A binder for this site on the ribosomal silencing factor RsfS from Bacteroidota faced a mixed chemical problem: covering aromatic and aliphatic side chains spread over strands, loops and helices, while accommodating the acidic groups among them. The structures and the direction of every change in binding came from computation, and none was checked by experiment.

Target sequence: MTKKTVSTDTLLSAILHELSQIKARDIVLMDLRGIESAVCSYFVVCTGNSSTHVHSIAGQVEKQVSRTTGERPWHVEGADNAQWVLMDYADIVVHVFQEATRQFYDLESLWGDAKITRIEEEA

Starting minibinder sequence: MINFKEIAKRIFLIKKKFPYLYPFQPFLKFLKKRLLSINKDDDEDSKEEYLKKINKTLDRVEKNLEKKAKQ

The 71-residue binder laid its second helix across the target's strands and its third against the neighbouring loops and helical residues. Each candidate was made from the template, meaning the best design up to that point, and compared with it. Substitutions always refer to the binder.

P23V was predicted to leave binding about the same. The binder's Pro23, in helix 2, had no steady partner, whereas valine lay against the target's Gln83 and Tyr105. This added nonpolar contact apparently counted for little, and it was not kept.

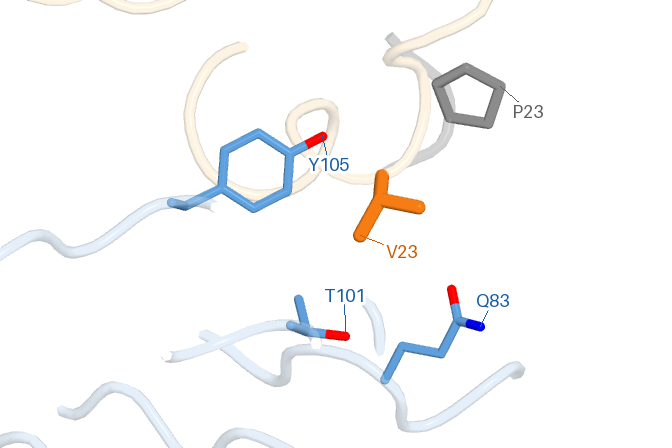
P23V beside target Gln83, Thr101 and Tyr105, with the old side chain in gray, the new one in orange and target residues in blue. Throughout, dashed lines are the polar contacts of just the one model drawn; the description keeps to bonds found in a majority of the models.

F30N made no clear difference to predicted binding. In helix 2, the binder's Phe30 had covered target Val39, Leu86, Asp88 and Val93. Asparagine gave up both valines but hydrogen-bonded to Asp88, while binder Lys33 exchanged its salt bridge with target Glu77 for contact with Trp74. The new polar bond may have offset the lost hydrophobic cover. The template stayed as it was.

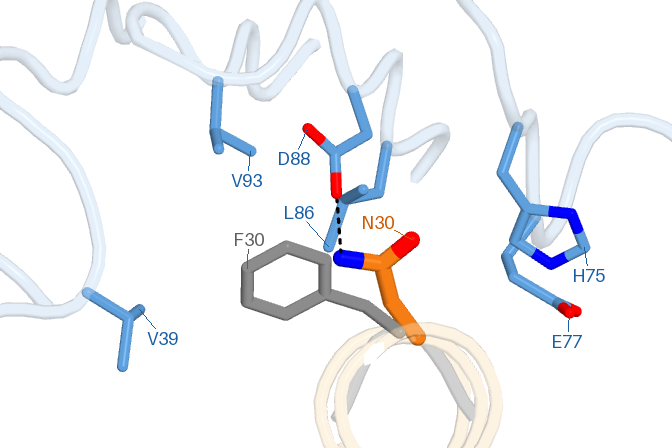
F30N with target Val39, Leu86, Asp88 and Val93.

F24M/F30H/R34T was predicted to weaken binding greatly. Of these helix 2 residues, Met24 stayed on target Tyr105, adding a backbone hydrogen bond to it and contact with Trp84, and His30 made the same trade as asparagine had. The binder's Arg34 had formed a salt bridge with target Asp88 and hydrogen bonds to the backbone of Val39 and Ala90, but threonine only grazed Asp88. Losing that network was a plausible cause, although the substitutions were not separated.

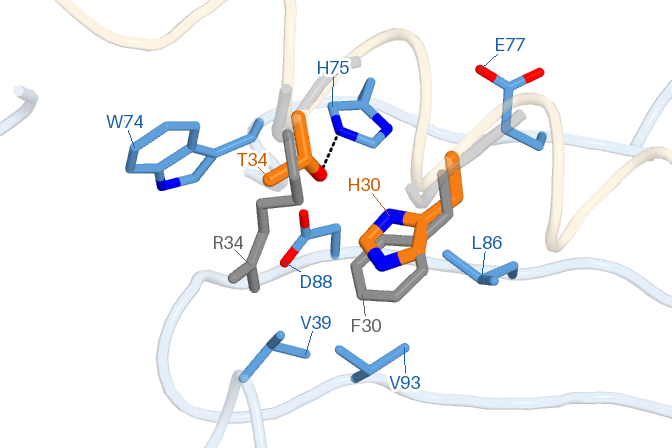
F30H and R34T near target Val39, Trp74, Leu86 and Asp88.

With T57W, predicted binding held level. The binder's Thr57, in helix 3, had touched only target Trp111. The indole also reached target Leu32, Ala38, Val39 and Phe43, and the residue hydrogen-bonded to the backbone of target Ser37. The contacts did not explain why so much extra packing brought no gain, and threonine was retained.

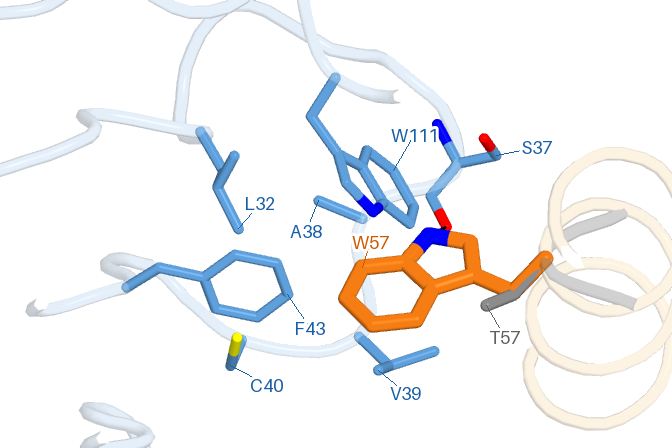
T57W among target Leu32, Ser37, Ala38, Val39, Phe43 and Trp111.

F27K was predicted to diminish binding sharply. From helix 2, the binder's Phe27 had sat in a largely aromatic pocket formed by target Phe43, Trp84, Leu86, His95 and Trp111. Lysine kept only Trp84, and binder Lys33 lost its salt bridge to target Glu77. A flexible, charged chain was probably a poor replacement for a ring in such nonpolar surroundings, where burying a charge is costly.

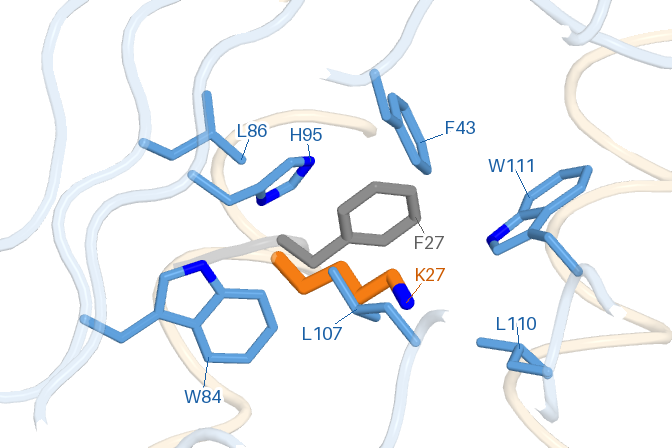
F27K with target Phe43, Trp84, Leu86, His95 and Trp111.

Q25R/F27Y/K29N had no appreciable effect on predicted binding and was not adopted. The binder's Tyr27 stayed against target Phe43 and Trp84 and hydrogen-bonded to Trp111, but lost Leu86 and His95. Binder position 25 remained without a steady partner, and Asn29 touched target Glu77 as lysine had. The pocket thus seemed able to accept a ring bearing a hydroxyl.

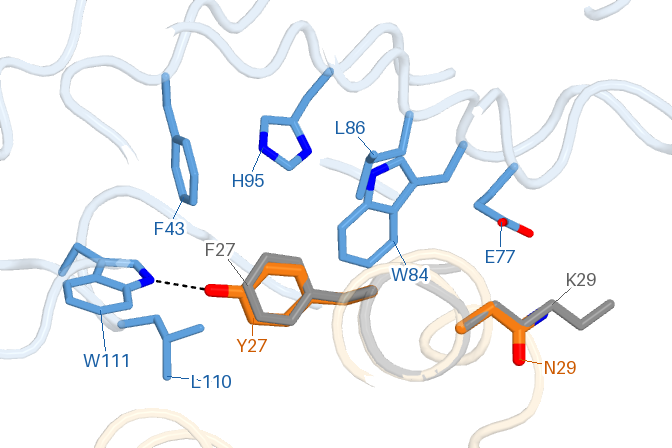
F27Y and K29N with target Phe43, Glu77, Trp84 and Trp111.

F24W was predicted neither to strengthen nor to weaken binding. The binder's Phe24 had rested on target Tyr105, and tryptophan extended that contact to Trp84, Leu107 and Leu110. There was evidently room for a larger ring but no clear reward for it, so phenylalanine stayed.

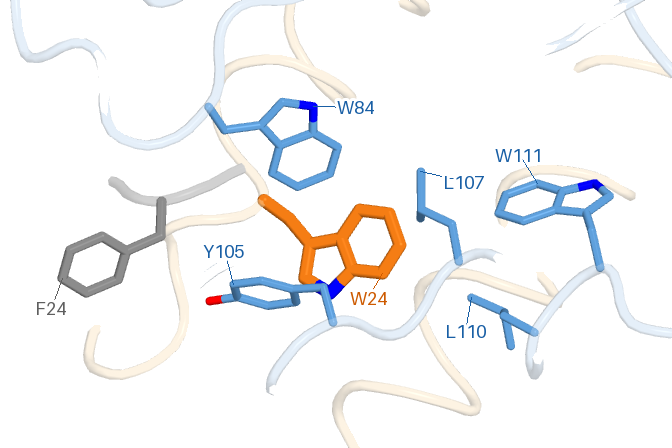
F24W near target Trp84, Tyr105, Leu107 and Leu110, with the old binder laid onto the new pose.

P26V was predicted to boost binding. The binder's Pro26, in helix 2, had lain against target Glu77, Gly78 and Trp84. Valine kept Glu77 and Trp84 and exchanged the glycine for Leu86. Its branched side chain probably fitted the hydrophobic face of the strands better, and restoring a backbone NH may also have helped the helix. This candidate became the template.

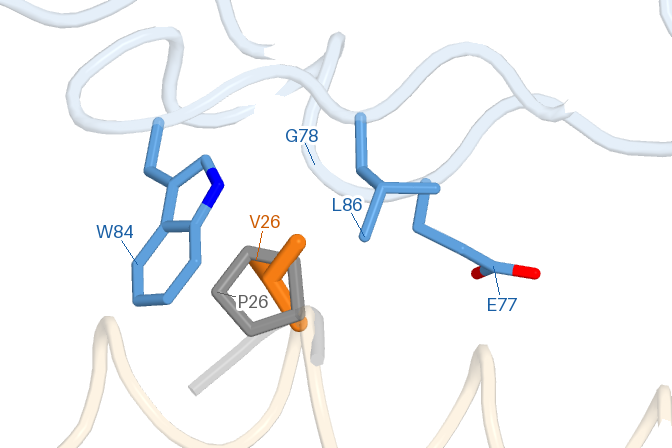
P26V with target Glu77, Gly78, Trp84 and Leu86.

Y22L/R34L/L65P was predicted to weaken binding severely. No reliable bound arrangement emerged, so the new contacts were unknown. In the template, binder Tyr22 had touched target Asn81, binder Leu65 had brushed target Tyr105, and binder Arg34 had held its polar network around target Asp88. Leucine could not supply those bonds, and proline may have disrupted helix 3, but the blame could not be apportioned.

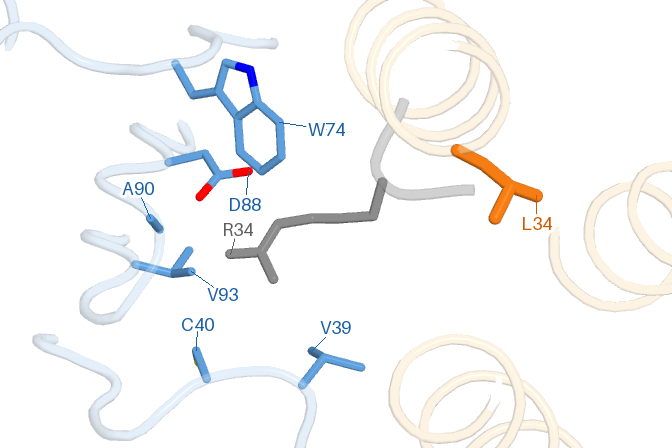
R34L laid onto the earlier design's pose, near target Val39, Trp74, Asp88 and Ala90.

K29N, tried alone, left predicted binding essentially unchanged. Both side chains lay against target Glu77, and the lysine had formed no salt bridge there, which suggested that its charge contributed little. The template kept Lys29.

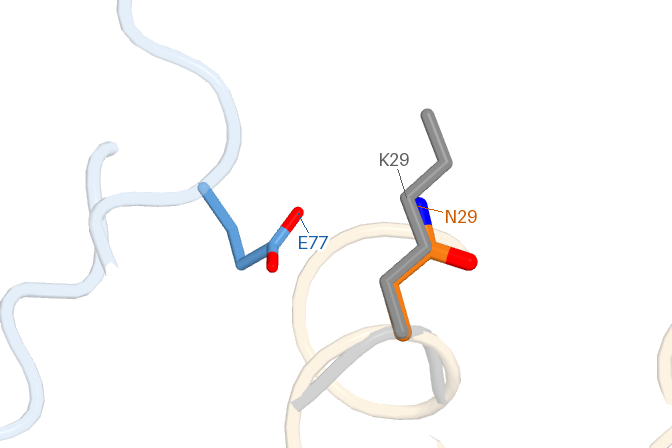
K29N beside target Glu77.

P23E/F27Y/N64H was predicted to strengthen binding. The binder's Pro23 by then touched target Thr101 and Tyr105; glutamate kept both, reached Gln83 and hydrogen-bonded to Tyr105. Binder Phe27 had contacted target Trp84, His95 and Trp111 in this template; tyrosine added Phe43 and Leu110 and met Trp111 through a hydrogen bond. In helix 3, binder His64 kept the asparagine's contact with target Leu110 and bonded to the backbone of Tyr105.

Adding hydrogen bonds while preserving the packing probably accounted for the gain. No single substitution could be credited, particularly as F27Y had earlier been part of a neutral combination. All three joined Val26 in the new template.

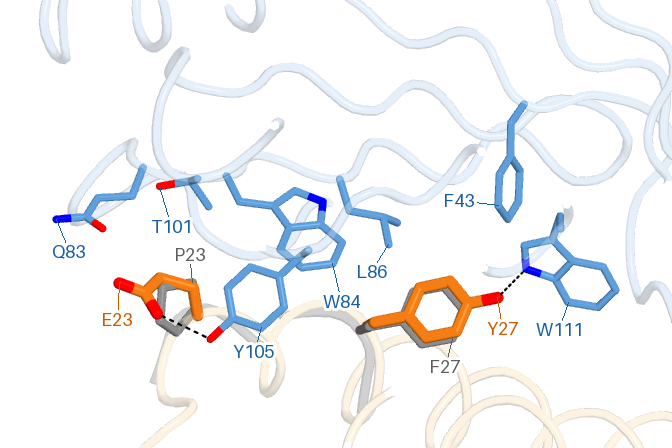
F27Y and P23E with target Phe43, Gln83, Trp84, Thr101, Tyr105 and Trp111.

For Q25R, the prediction was little or no change in binding. Neither glutamine nor arginine made steady contact from this helix 2 position, so the added charge apparently found no partner among the target's acids. It was not carried forward.

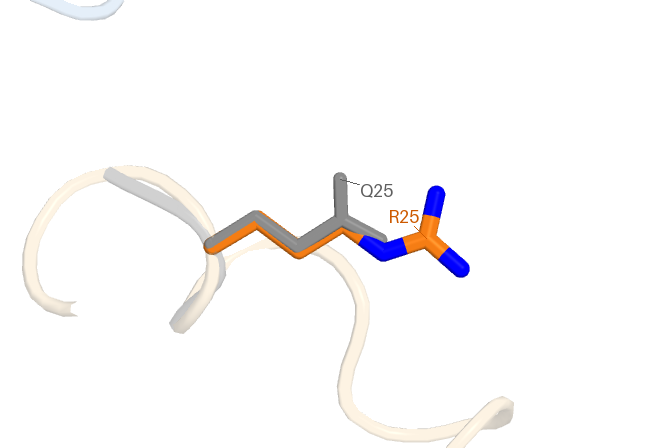
Q25R, with no target residue close enough to be drawn.

L65Y was predicted to diminish binding. The binder's Leu65 had only skimmed target Tyr105, whereas tyrosine pressed against it and hydrogen-bonded to its backbone. Binder Val61 also gained contact with target Leu110. However, binder Phe24, Tyr27 and Lys68 lost their contacts with target Trp84, Leu110 and Tyr105, respectively. The larger ring may have won its own interactions by displacing more useful ones.

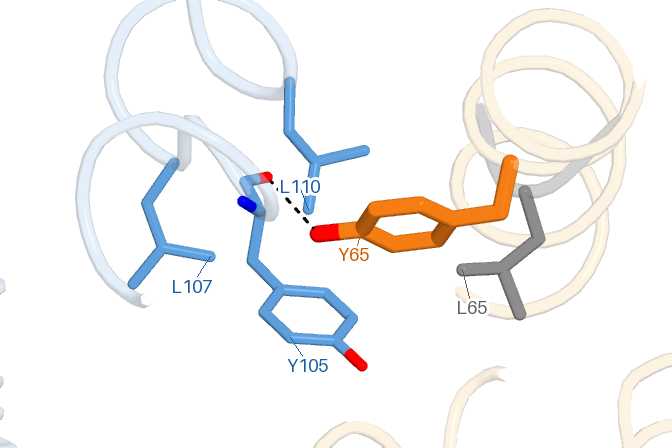
L65Y with target Tyr105, Leu107 and Leu110.

Predicted binding was much the same after L21F. From a binder loop, either side chain lay against target Phe104 and Tyr105, although binder Lys68 lost its contact with the latter. The ring reached no new partner, and leucine was retained.

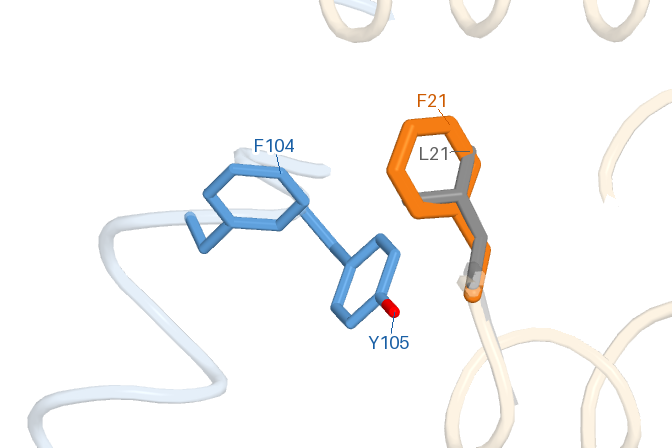
L21F beside target Phe104 and Tyr105.

F30V/R34M/R60Y was predicted to diminish binding drastically. The candidate could not be placed on the target with confidence, leaving only the old contacts as a guide. In helix 3, binder Arg60 had lain on target Trp111, bonded to the backbone of Leu110 and formed a salt bridge with Asp113. Removing both arginines eliminated charge pairs on separate helices just as the ring at binder position 30 was lost. Any of these changes could have contributed.

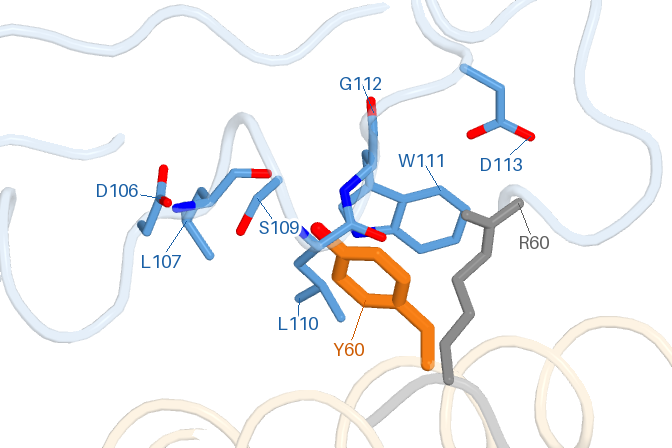
R60Y laid onto the earlier design's pose, near target Leu110, Trp111 and Asp113.

K29N/F30W/L36E came out even with the template in predicted binding and was set aside. The binder's Trp30 kept the phenylalanine's partners, added target Phe43 and hydrogen-bonded to Asp88. Binder Asn29 still touched target Glu77, and binder position 36 had no steady contact before or after. Meanwhile, binder Lys33 lost its salt bridge to target Glu77 and met Trp74, so gains and losses may have cancelled.

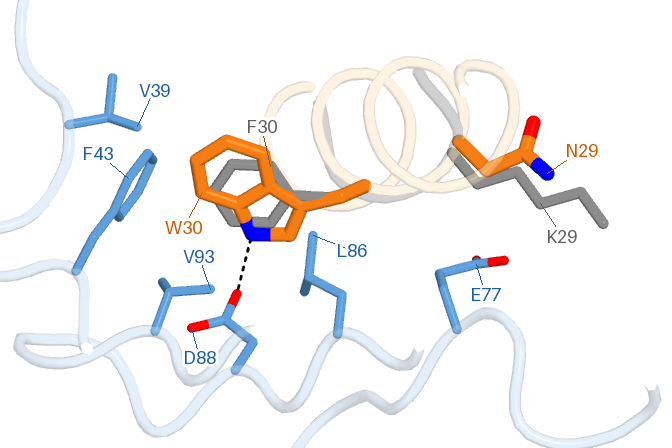
F30W and K29N with target Val39, Phe43, Glu77, Leu86, Asp88 and Val93.

F30W/V61I/L65N was predicted to weaken binding. The binder's Trp30 made the same contacts as in the preceding candidate, and Ile61, like valine, scarcely reached target Leu110. Binder Asn65 had no steady partner, and Lys68 lost contact with target Tyr105. Since tryptophan had been tolerated before, suspicion fell on helix 3, where asparagine might have weakened the helix or its internal packing. The contacts alone did not settle this.

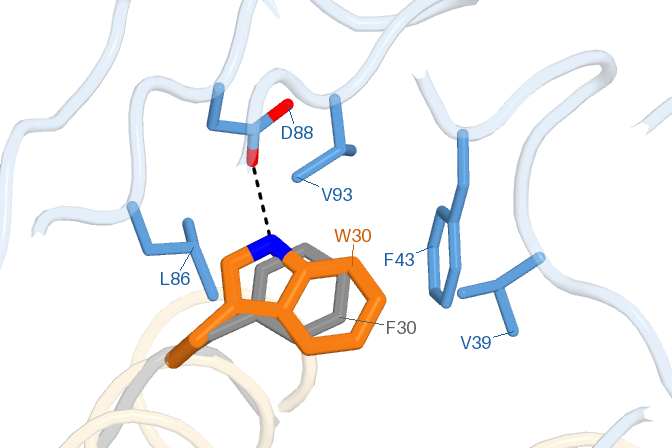
F30W with target Val39, Phe43, Leu86, Asp88 and Val93.

K29E/K33Y/V61I produced no clear shift in predicted binding and was not kept. The binder's Glu29 brought a like charge close to target Glu77. Binder Tyr33 gave up the lysine's salt bridge to that residue, but lay against target Trp74 and His75 and bonded to the Trp74 backbone. Binder Ile61 remained marginal to the interface. Either the tyrosine compensated, or charge pairing with target Glu77 mattered little.

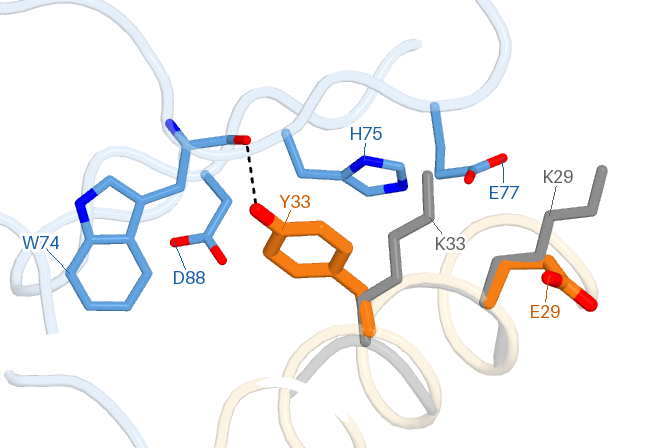
K33Y and K29E with target Trp74, His75, Glu77 and Asp88.

Y27W/K29R/I54D was predicted to weaken binding by a wide margin. The binder's Trp27 stayed in the pocket and gained target Leu86, but lost Leu110 and the hydrogen bond to Trp111. Binder Arg29 gained a salt bridge with target Glu77. Binder Asp54, like isoleucine, hardly touched target Val39, while binder Tyr50 lost its contact there. A charge replacing a hydrophobic residue may have unsettled helix 3, or the indole may have suited the pocket less well; neither was tested alone.

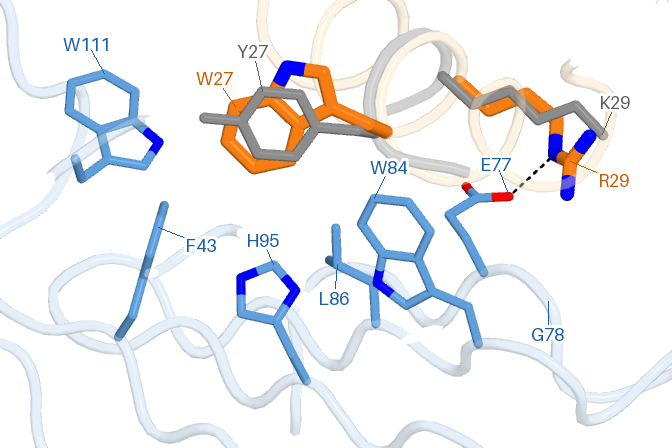
Y27W and K29R with target Phe43, Glu77, Trp84, Leu86, His95 and Trp111.

The best design overall carried P23E/P26V/F27Y/N64H. Together these substitutions were predicted to strengthen binding greatly over the start, and the interface was modelled with confidence.

Final sequence: MINFKEIAKRIFLIKKKFPYLYEFQVYLKFLKKRLLSINKDDDEDSKEEYLKKINKTLDRVEKHLEKKAKQ

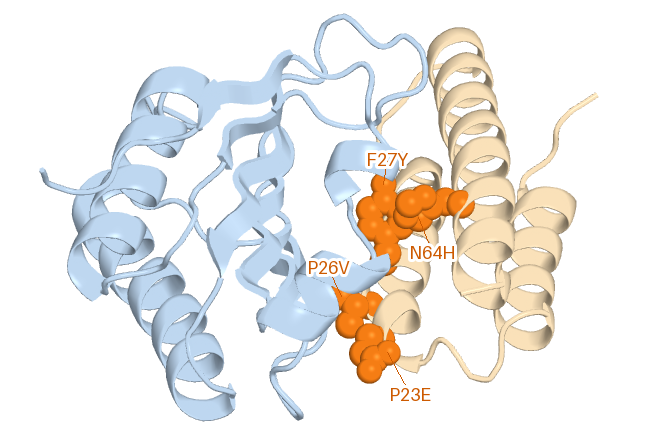
The whole final complex, with the target in pale blue, the binder in pale orange and the side chains of P23E/P26V/F27Y/N64H as orange spheres.

The predictions favored a hydrophobic centre on binder helix 2: phenylalanine or tyrosine at position 27, in the pocket around target Trp84 and Trp111, and valine at position 26, against target Trp84 and Leu86. Single substitutions supported the importance of both positions. Binder Glu23 and His64, hydrogen-bonding to target Tyr105, were favored as a set with Tyr27. The best design also kept arginines at binder positions 34 and 60, each pairing with a target aspartate and bonding to the target backbone. Every candidate lacking Arg34 fared far worse, though all carried other substitutions, and Arg60 was replaced only alongside it.

Binder positions 25, 29 and 33 appeared permissive, and position 30 could accept either a large ring or a small partner for target Asp88. Extra bulk at binder positions 21, 24 and 57 brought no predicted gain. The predictions argued against lysine at binder position 27 and tyrosine in place of Leu65 and, less certainly, against removing the interface arginines, putting proline or asparagine at position 65, or combining tryptophan at position 27 with a charge at position 54.